An arginine on a surface loop, flanked by a second arginine and close to the leucines of a neighbouring helix, marked this site on the nicotinamide-nucleotide amidohydrolase PncC. The binder was an 82-residue miniprotein.

Target: MIDADIAERARTLIEHCKAAGLTIATAESCTGGLVVAALTDIAGSSAVVDRGYITYSNEAKMEMLGVSARTLEAHGAVSRETALQMSAGALLRSGADLAVAVTGIAGPSGGSPEKPVGLVHLAARDRRGHLHHIESRYGDIGRHGIRLATVQTALGMLEGLIQA

Starting binder: PSPEEFKDLIEFLEEEKIDLITIMIIFQARKKQIDDESDSNSDDSKKIKKKLKKRMKVLEILMDILEKMKDEVEKELKKIQQ

Computed backbone of the complex, before any changes:
């Protein structure tokens, strides 16, 4: 369920991208498509949203986005390195102007002391050399809460790229 | 080299790889810009696009080399920390 704050962020982002002639691709793991769904829920979003990559498995990250096996082996799927490669793959393979990637641990299981439930890495980039990474530690606010918090952060990162 | 110097080198190699990815994205954007021009199939346009494609391939090779160097440095760091 997309709440009113996410819908407002998505609407604003779609309007700004339409005005600037910019398109978006997403690369999602833990959110399962919720980022692109928040965007496509906005009327007129077809002018802005190019595609969403839903790469829930390591194999999908490698095949669809070009994340290296070395990176997944060394750093795991939930890492800065993986998020950076997911965002790069989303841009390089789609032709979109902006990309955001999210990978994290929504829980209730799957956490560890080093990578607890609520840990999410996000990366957003454009074709002008801007690249931003956020390591979010939302805490154990529930699986749906973590996924929605991730969507909110991802939309904010995309808006930040337009303002750059 | 000290453990700190190996760690600094690992960080440097990762940052250089990130920079190469950024350059590749910029080259892809330039190739797309040329494809969108009215004379995109001219001899000059084809020459520029071929050069960009070759440069992007070289960047891929460089990124593979940097990753292998990072692996070797990590192995050496682990040896001296045992």
């Amino acid at each position: 369920m997309i709440d009113a704050d996410i819908a407002e962020r998505a609407r604003t982002l779609i309007e700004h991208c339409k005005a600037a002639g910019l398109t978006i691709a997403t690369a999602e793991s833990c959110t399962g498509g919720l980022v692109v769904a928040a965007l496509t829920d906005i009327a007129g979003s077809s002018a802005v949203v190019d595609r969403g990559y839903i790469t829930y498995s390591n194999e999908a990250k490698m095949e669809m986005l070009g994340v290296s096996a070395r990176t997944l082996e060394a750093h795991g799927a939930v890492s800065r390195e993986t998020a950076l490669q997911m965002s790069a793959g989303a841009l390089l393979r789609s032709g979109a102007d902006l990309a955001v990637a999210v990978t994290g641990i929504a829980g209730p299981s799957g956490g560890s002391p080093e990578k607890p439930v609520g840990l999410v890495h996000l990366a957003a980039r454009d074709r002008r050399g801007h690249l931003h990474h956020i390591e979010s530690r939302y805490g154990d606010i529930g699986r749906h809460g973590i996924r929605l918090a991730t969507v909110q952060t991802a939309l904010g990162m995309l808006e930040g790229l337009i303002q750059a | 080299p000290s453990p700190e110097e190996f760690k600094d080198l690992i960080e440097f190699l990762e940052e250089e790889k990130i920079d190469l990815i950024t350059i590749m994205i910029i080259f892809q954007a330039r190739k797309k810009q040329i494809d969108d021009e009215s004379d995109s199939n001219s001899d000059d346009s084809k020459k520029i696009k071929k050069k960009l494609k070759k440069r992007m391939k070289v960047l891929e090779i460089l990124m593979d080399i940097l990753e292998k160097m990072k692996d070797e440095v990590e192995k050496e760091l682990k040896k001296i920390q045992q």

All structures and effects described here were predicted by computation, and none was measured.

At the start, the binder's first helix lay across target L84, L91, L92, R125 and R127, while acidic residues on its second helix met target R70. Each mutant was compared with the parent sequence, the best design up to that point.

## Mutant 1: I25V

With I25V, the design came out behind in the prediction. Binder I25 had nestled among target L91, L92, R125 and R127, and the mutant could not be docked reliably. Valine is one carbon smaller and may have underfilled that space in this background.

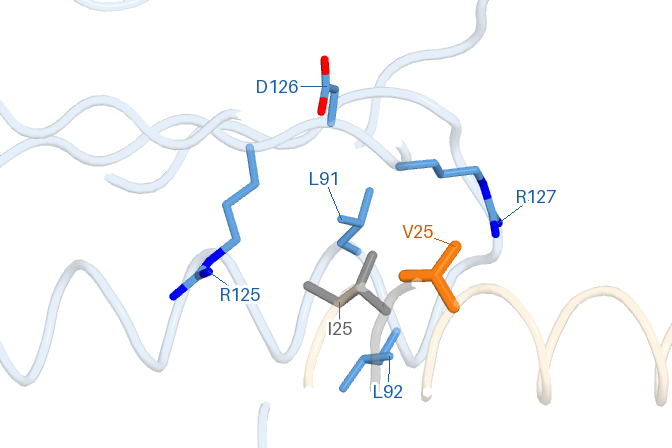
I25V beside target L91, L92, R125 and R127, with the old side chain gray, the new one orange and target residues blue. Here and below, any dashes link polar atoms that lie close in one sampled model; the description keeps to bonds found in a majority of the models.

## Mutant 2: Q28Y and E74V

Q28Y with E74V was computed to be unfavorable. Binder Q28 had hydrogen-bonded to target R127 and the L92 backbone, and binder E74 had formed a salt bridge with target R70. Tyrosine cannot reproduce an amide's geometry and valine has no charge, but no dependable pose showed which mattered.

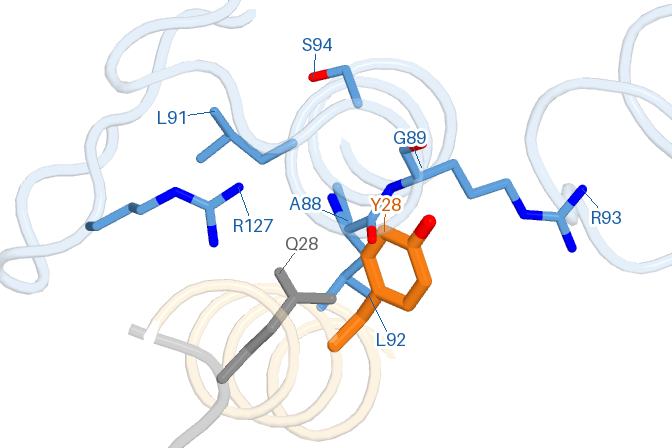
Q28Y, overlaid on the parent's pose, near target L91, L92 and R127.

## Mutant 3: I25L and E67M

Predicted affinity decreased with I25L and E67M, and the binder's placement became uncertain. Leucine branches farther from the backbone than isoleucine and may have fitted poorly by target L91 and L92. Equally, methionine removed an acid that had rested against target R70.

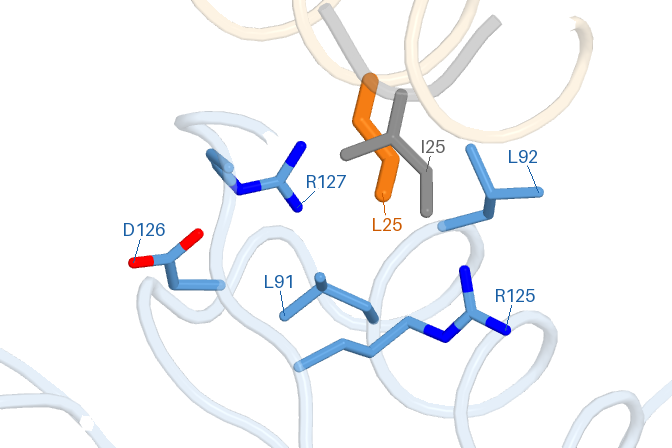
I25L among target L91, L92, R125 and R127.

## Mutant 4: K32M

The modelled interface improved with K32M. Binder K32 had only grazed target G95, whereas methionine settled against both G95 and R127, and binder I25 gained contact with target A88. An uncharged, flexible chain probably suited the arginine's hydrocarbon stem better than another positive charge did. M32 was carried forward.

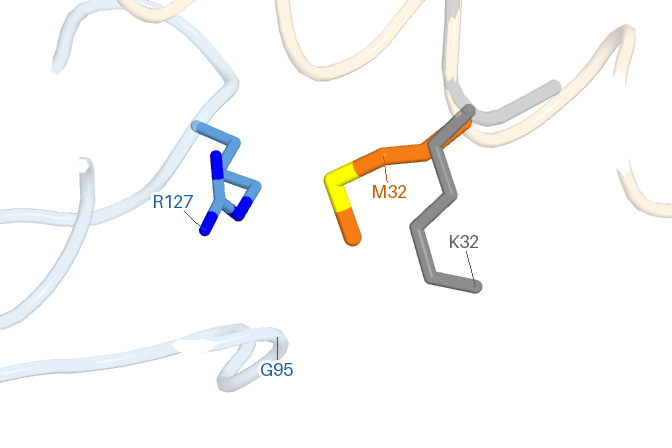
K32M next to target G95 and R127.

## Mutant 5: I25T and I26V

Together, I25T and I26V fell far behind in the prediction, leaving no trustworthy pose. Binder I26 had merely brushed the target's R127–G129 loop, while I25 had been closely surrounded. A polar hydroxyl beside the target's leucines was the likelier cause, though it was not tested alone.

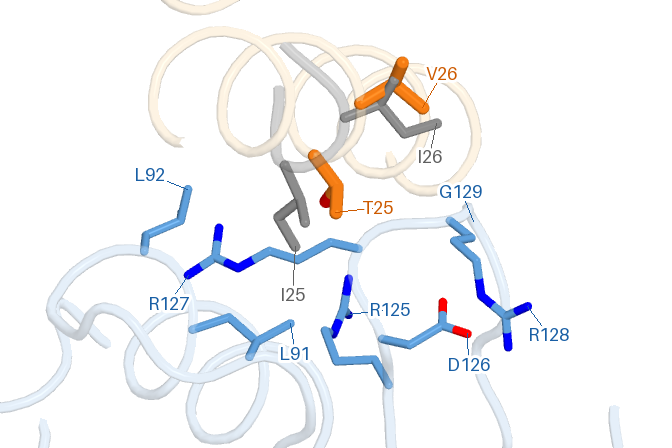
I25T and I26V, overlaid on the parent's pose, near target L91, L92 and R125–G129.

## Mutant 6: I25V and A29G

The mutant carrying I25V and A29G was expected to be a stronger binder. V25 kept target L91, L92 and R127 but lost A88 and R125. G29 scarcely reached R127, and binder I26 came to rest on target G129.

Valine had been unfavorable in mutant 1, so context mattered. Removing the methyl at binder position 29 may have let the helix settle differently, although M32 was also now present. Both edits were kept.

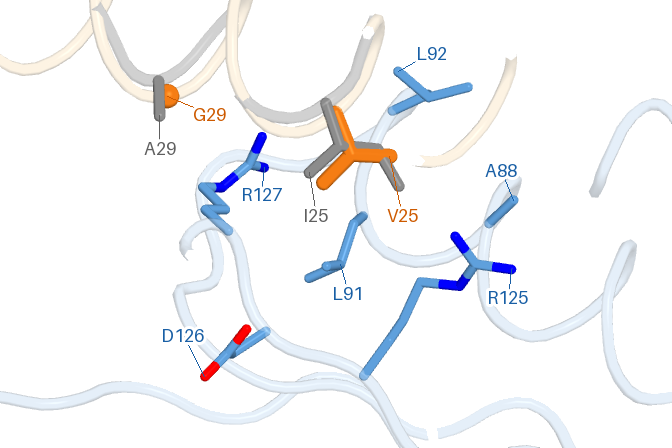
I25V and A29G facing target L91, L92, R125 and R127.

## Mutant 7: E15D and I21A

A large drop in predicted affinity followed E15D and I21A, and no clear binding position emerged. Binder E15 had formed a salt bridge with target R80, which the shorter aspartate might not reach. Binder I21 had only skimmed target A88 and R125, but trimming it may have left a gap.

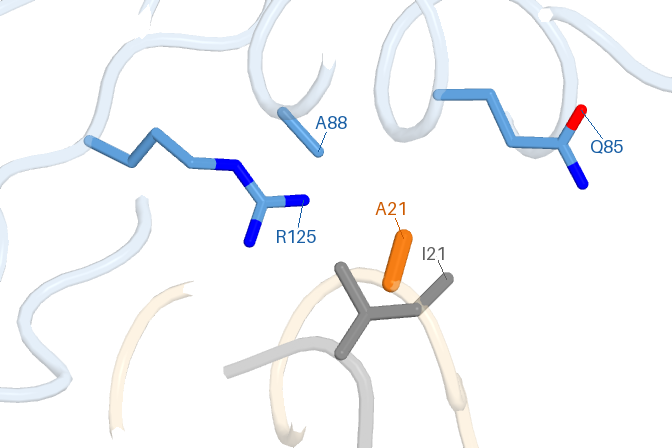
I21A near target Q85, A88 and R125.

## Mutant 8: D36K and E74S

D36K and E74S came out ahead in the prediction. Neither old side chain held a persistent target contact in this parent, nor did S74, and K36 only just reached target D97. Lysine may have complemented that acid, but the clearer gains were indirect: hydrogen bonds from binder K17 to target T71 and from binder T22 to target R125. Both edits joined the parent sequence.

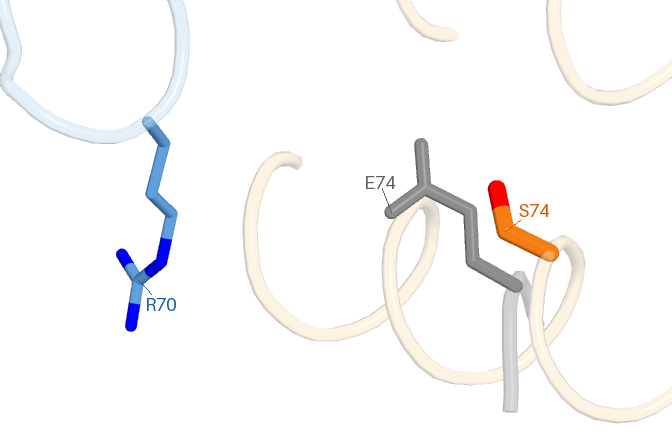
E74S with target R70.

## Mutant 9: K17M and I26T

The modelled interface deteriorated sharply with K17M and I26T. Methionine could not donate binder K17's hydrogen bond to target T71, and threonine offered less nonpolar surface where binder I26 had leaned on target R128 and G129. Without a reliable pose, the two costs could not be separated.

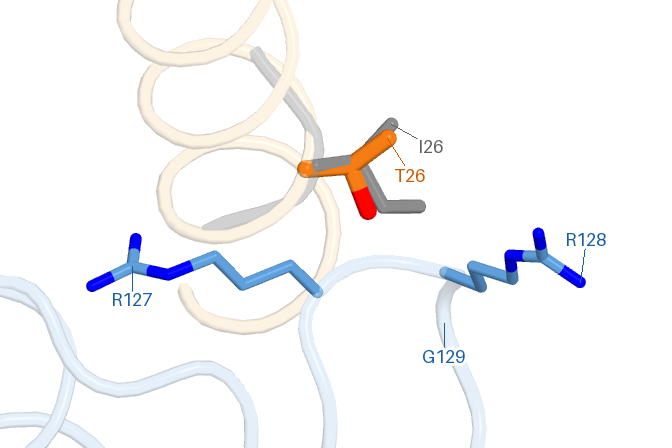
I26T beside target R127, R128 and G129.

## Mutant 10: T22N and M32T

T22N combined with M32T was computed to be strongly unfavorable. Binder T22 had touched target G129 and hydrogen-bonded to R125, whereas asparagine bonded only to the G129 backbone. T32, probably too short, lost methionine's hold on target G95 and R127. The new hydrogen bond apparently did not repay these losses.

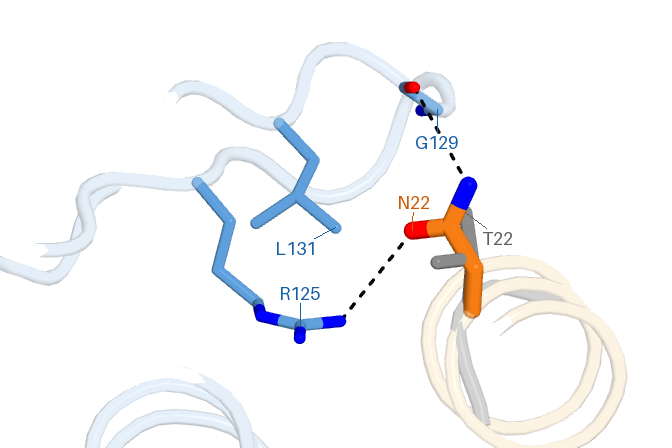
T22N near target R125, G129 and L131.

## Mutant 11: T22V and K36R

With T22V and K36R, a weaker binder was expected. Valine, lacking threonine's hydroxyl, lost the hydrogen bond to target R125, while R36 formed a salt bridge with target D97. The binder shifted, gaining contacts with target S68, R70 and Q85 but breaking the links from binder E15 to target R80 and binder K17 to target T71. The added salt bridge thus came with a less favorable overall fit.

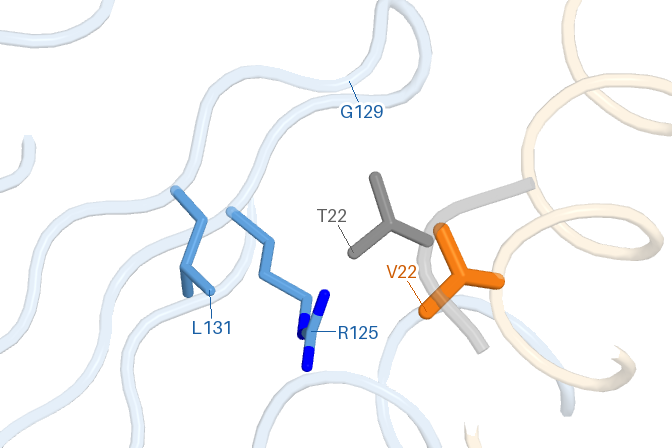
T22V near target R125, G129 and L131.

## Mutant 12: I18E and K70A

Predicted affinity increased with I18E and K70A. Binder E18 preserved isoleucine's contact with target L84, added L131 and formed a salt bridge with R125. Glutamate's nonpolar stem and charged tip plausibly suited this mixed patch. Binder A70 tucked against target R70, where lysine had made no lasting contact and may have been repelled.

Binder E14 also moved from target E81 toward R70 and H75, while the hydrogen bonds from binder K17 and T22 disappeared. Both edits were retained, with their separate contributions unresolved.

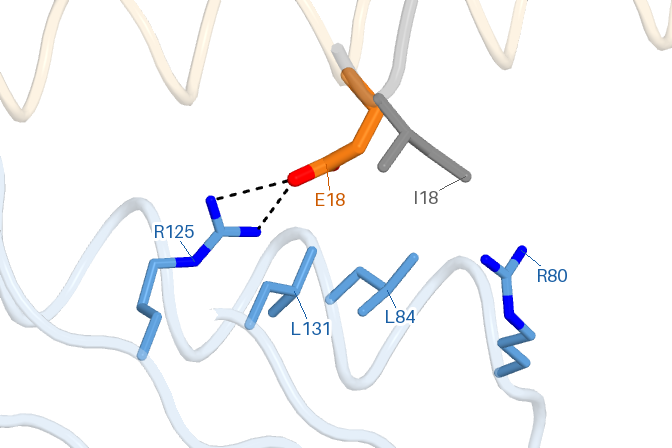
I18E among target R80, L84, R125 and L131.

## Mutant 13: D8A and I26V

D8A and I26V left predicted affinity essentially unchanged. Binder position 8 had no stable target contact either way. V26 loosened isoleucine's contact with target R128, and binder V25 lost a backbone hydrogen bond to target R127, at little apparent cost. The parent sequence stayed.

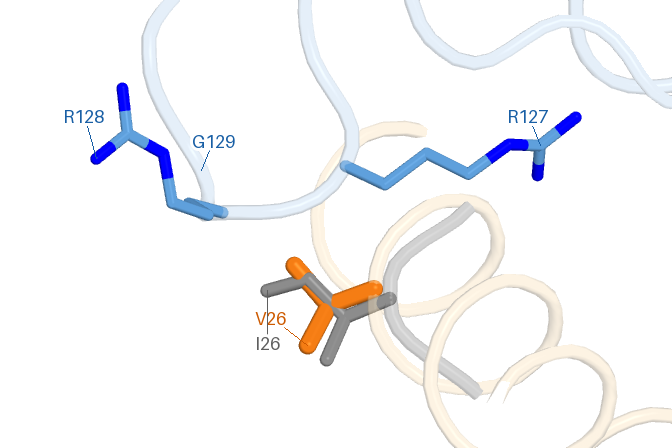
I26V beside target R127, R128 and G129.

## Mutant 14: I26V and S40P

Pairing I26V with S40P came out about level in the prediction. Binder loop position 40 did not engage the target, and V26 loosened the same contacts as before. This repeated tolerance of valine pointed further toward I25T as the trouble in mutant 5, although the background had changed. Neither edit was kept.

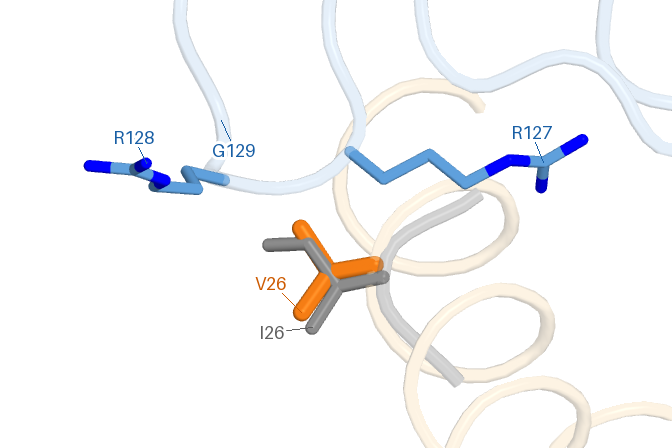
I26V against target R127, R128 and G129.

## Mutant 15: K54A

K54A was computed to be neutral and was not adopted. Neither lysine nor alanine at this spot on the binder's second helix held a target contact, so there was probably little to gain or lose.

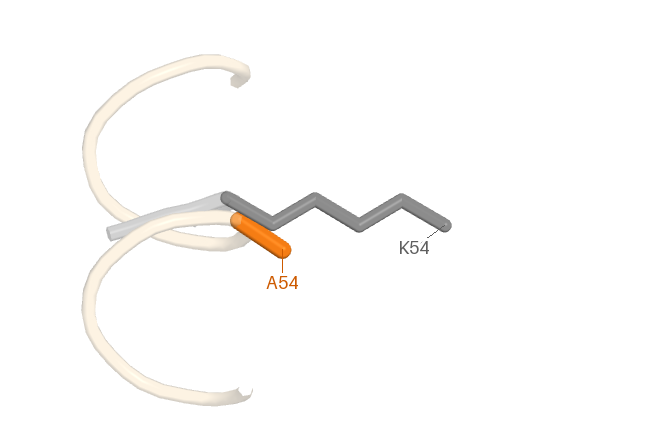
K54A, with no target residue close enough to draw.

## Mutant 16: S38P and L52F

The modelled interface deteriorated with S38P and L52F. Neither binder position contacted the target steadily, before or after. Contacts with target A88 and L91 appeared elsewhere, while packing against H75, L84 and R70 was lost. A stiffer loop or a bulkier side chain may have nudged the helices, but the contacts did not establish the cause.

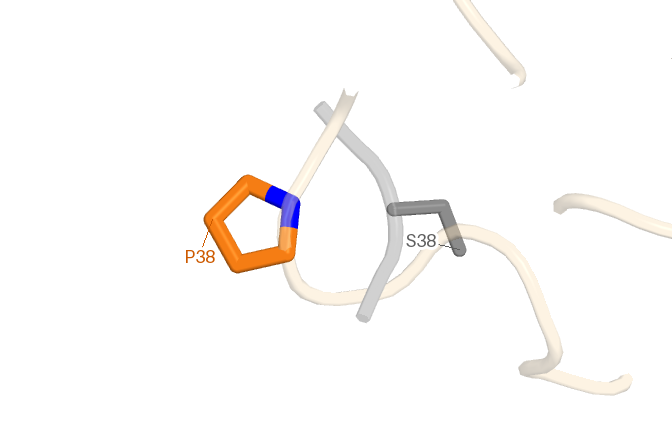
S38P, with the parent overlaid on the new pose and no target residue close enough to draw.

## What the target wants

The best design was mutant 12, carrying I18E, I25V, A29G, K32M, D36K, K70A and E74S. It was far ahead of the start in the prediction, with a confidently modelled interface.

Final binder: PSPEEFKDLIEFLEEEKEDLITIMVIFQGRKMQIDKESDSNSDDSKKIKKKLKKRMKVLEILMDILEKMADEVSKELKKIQQ

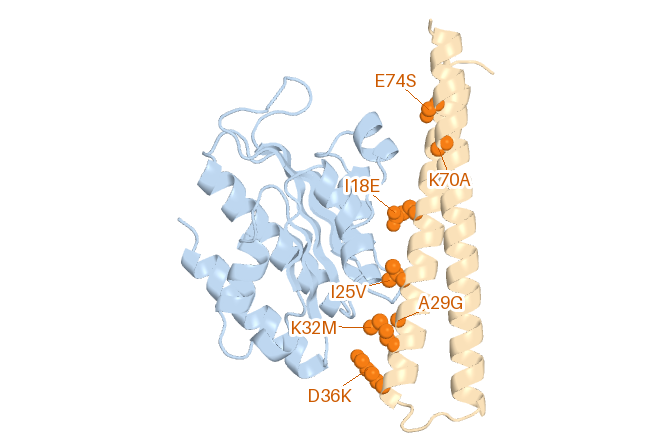
The final complex, with the target pale blue, the binder pale orange and side chains that differ from the start as orange spheres.

The predictions favored a nonpolar centre over target L92 and R127, supplied by binder M24, V25 and M32, with Q28 adding hydrogen bonds. Valine at binder position 25 was favored only alongside G29 and M32. Along the target's loop, they favored threonine at binder position 22 and accepted isoleucine or valine at 26.

Around this centre, they favored acids facing the target's arginines: binder E18 toward R125, and binder E14 and E67 toward R70, with a small, uncharged residue at binder position 70.

They argued against threonine at binder positions 25, 26 or 32, tyrosine at 28, and shortening 15 and 21 together, though all of these came from paired edits. They also favored preserving the overall fit over adding a salt bridge at the edge.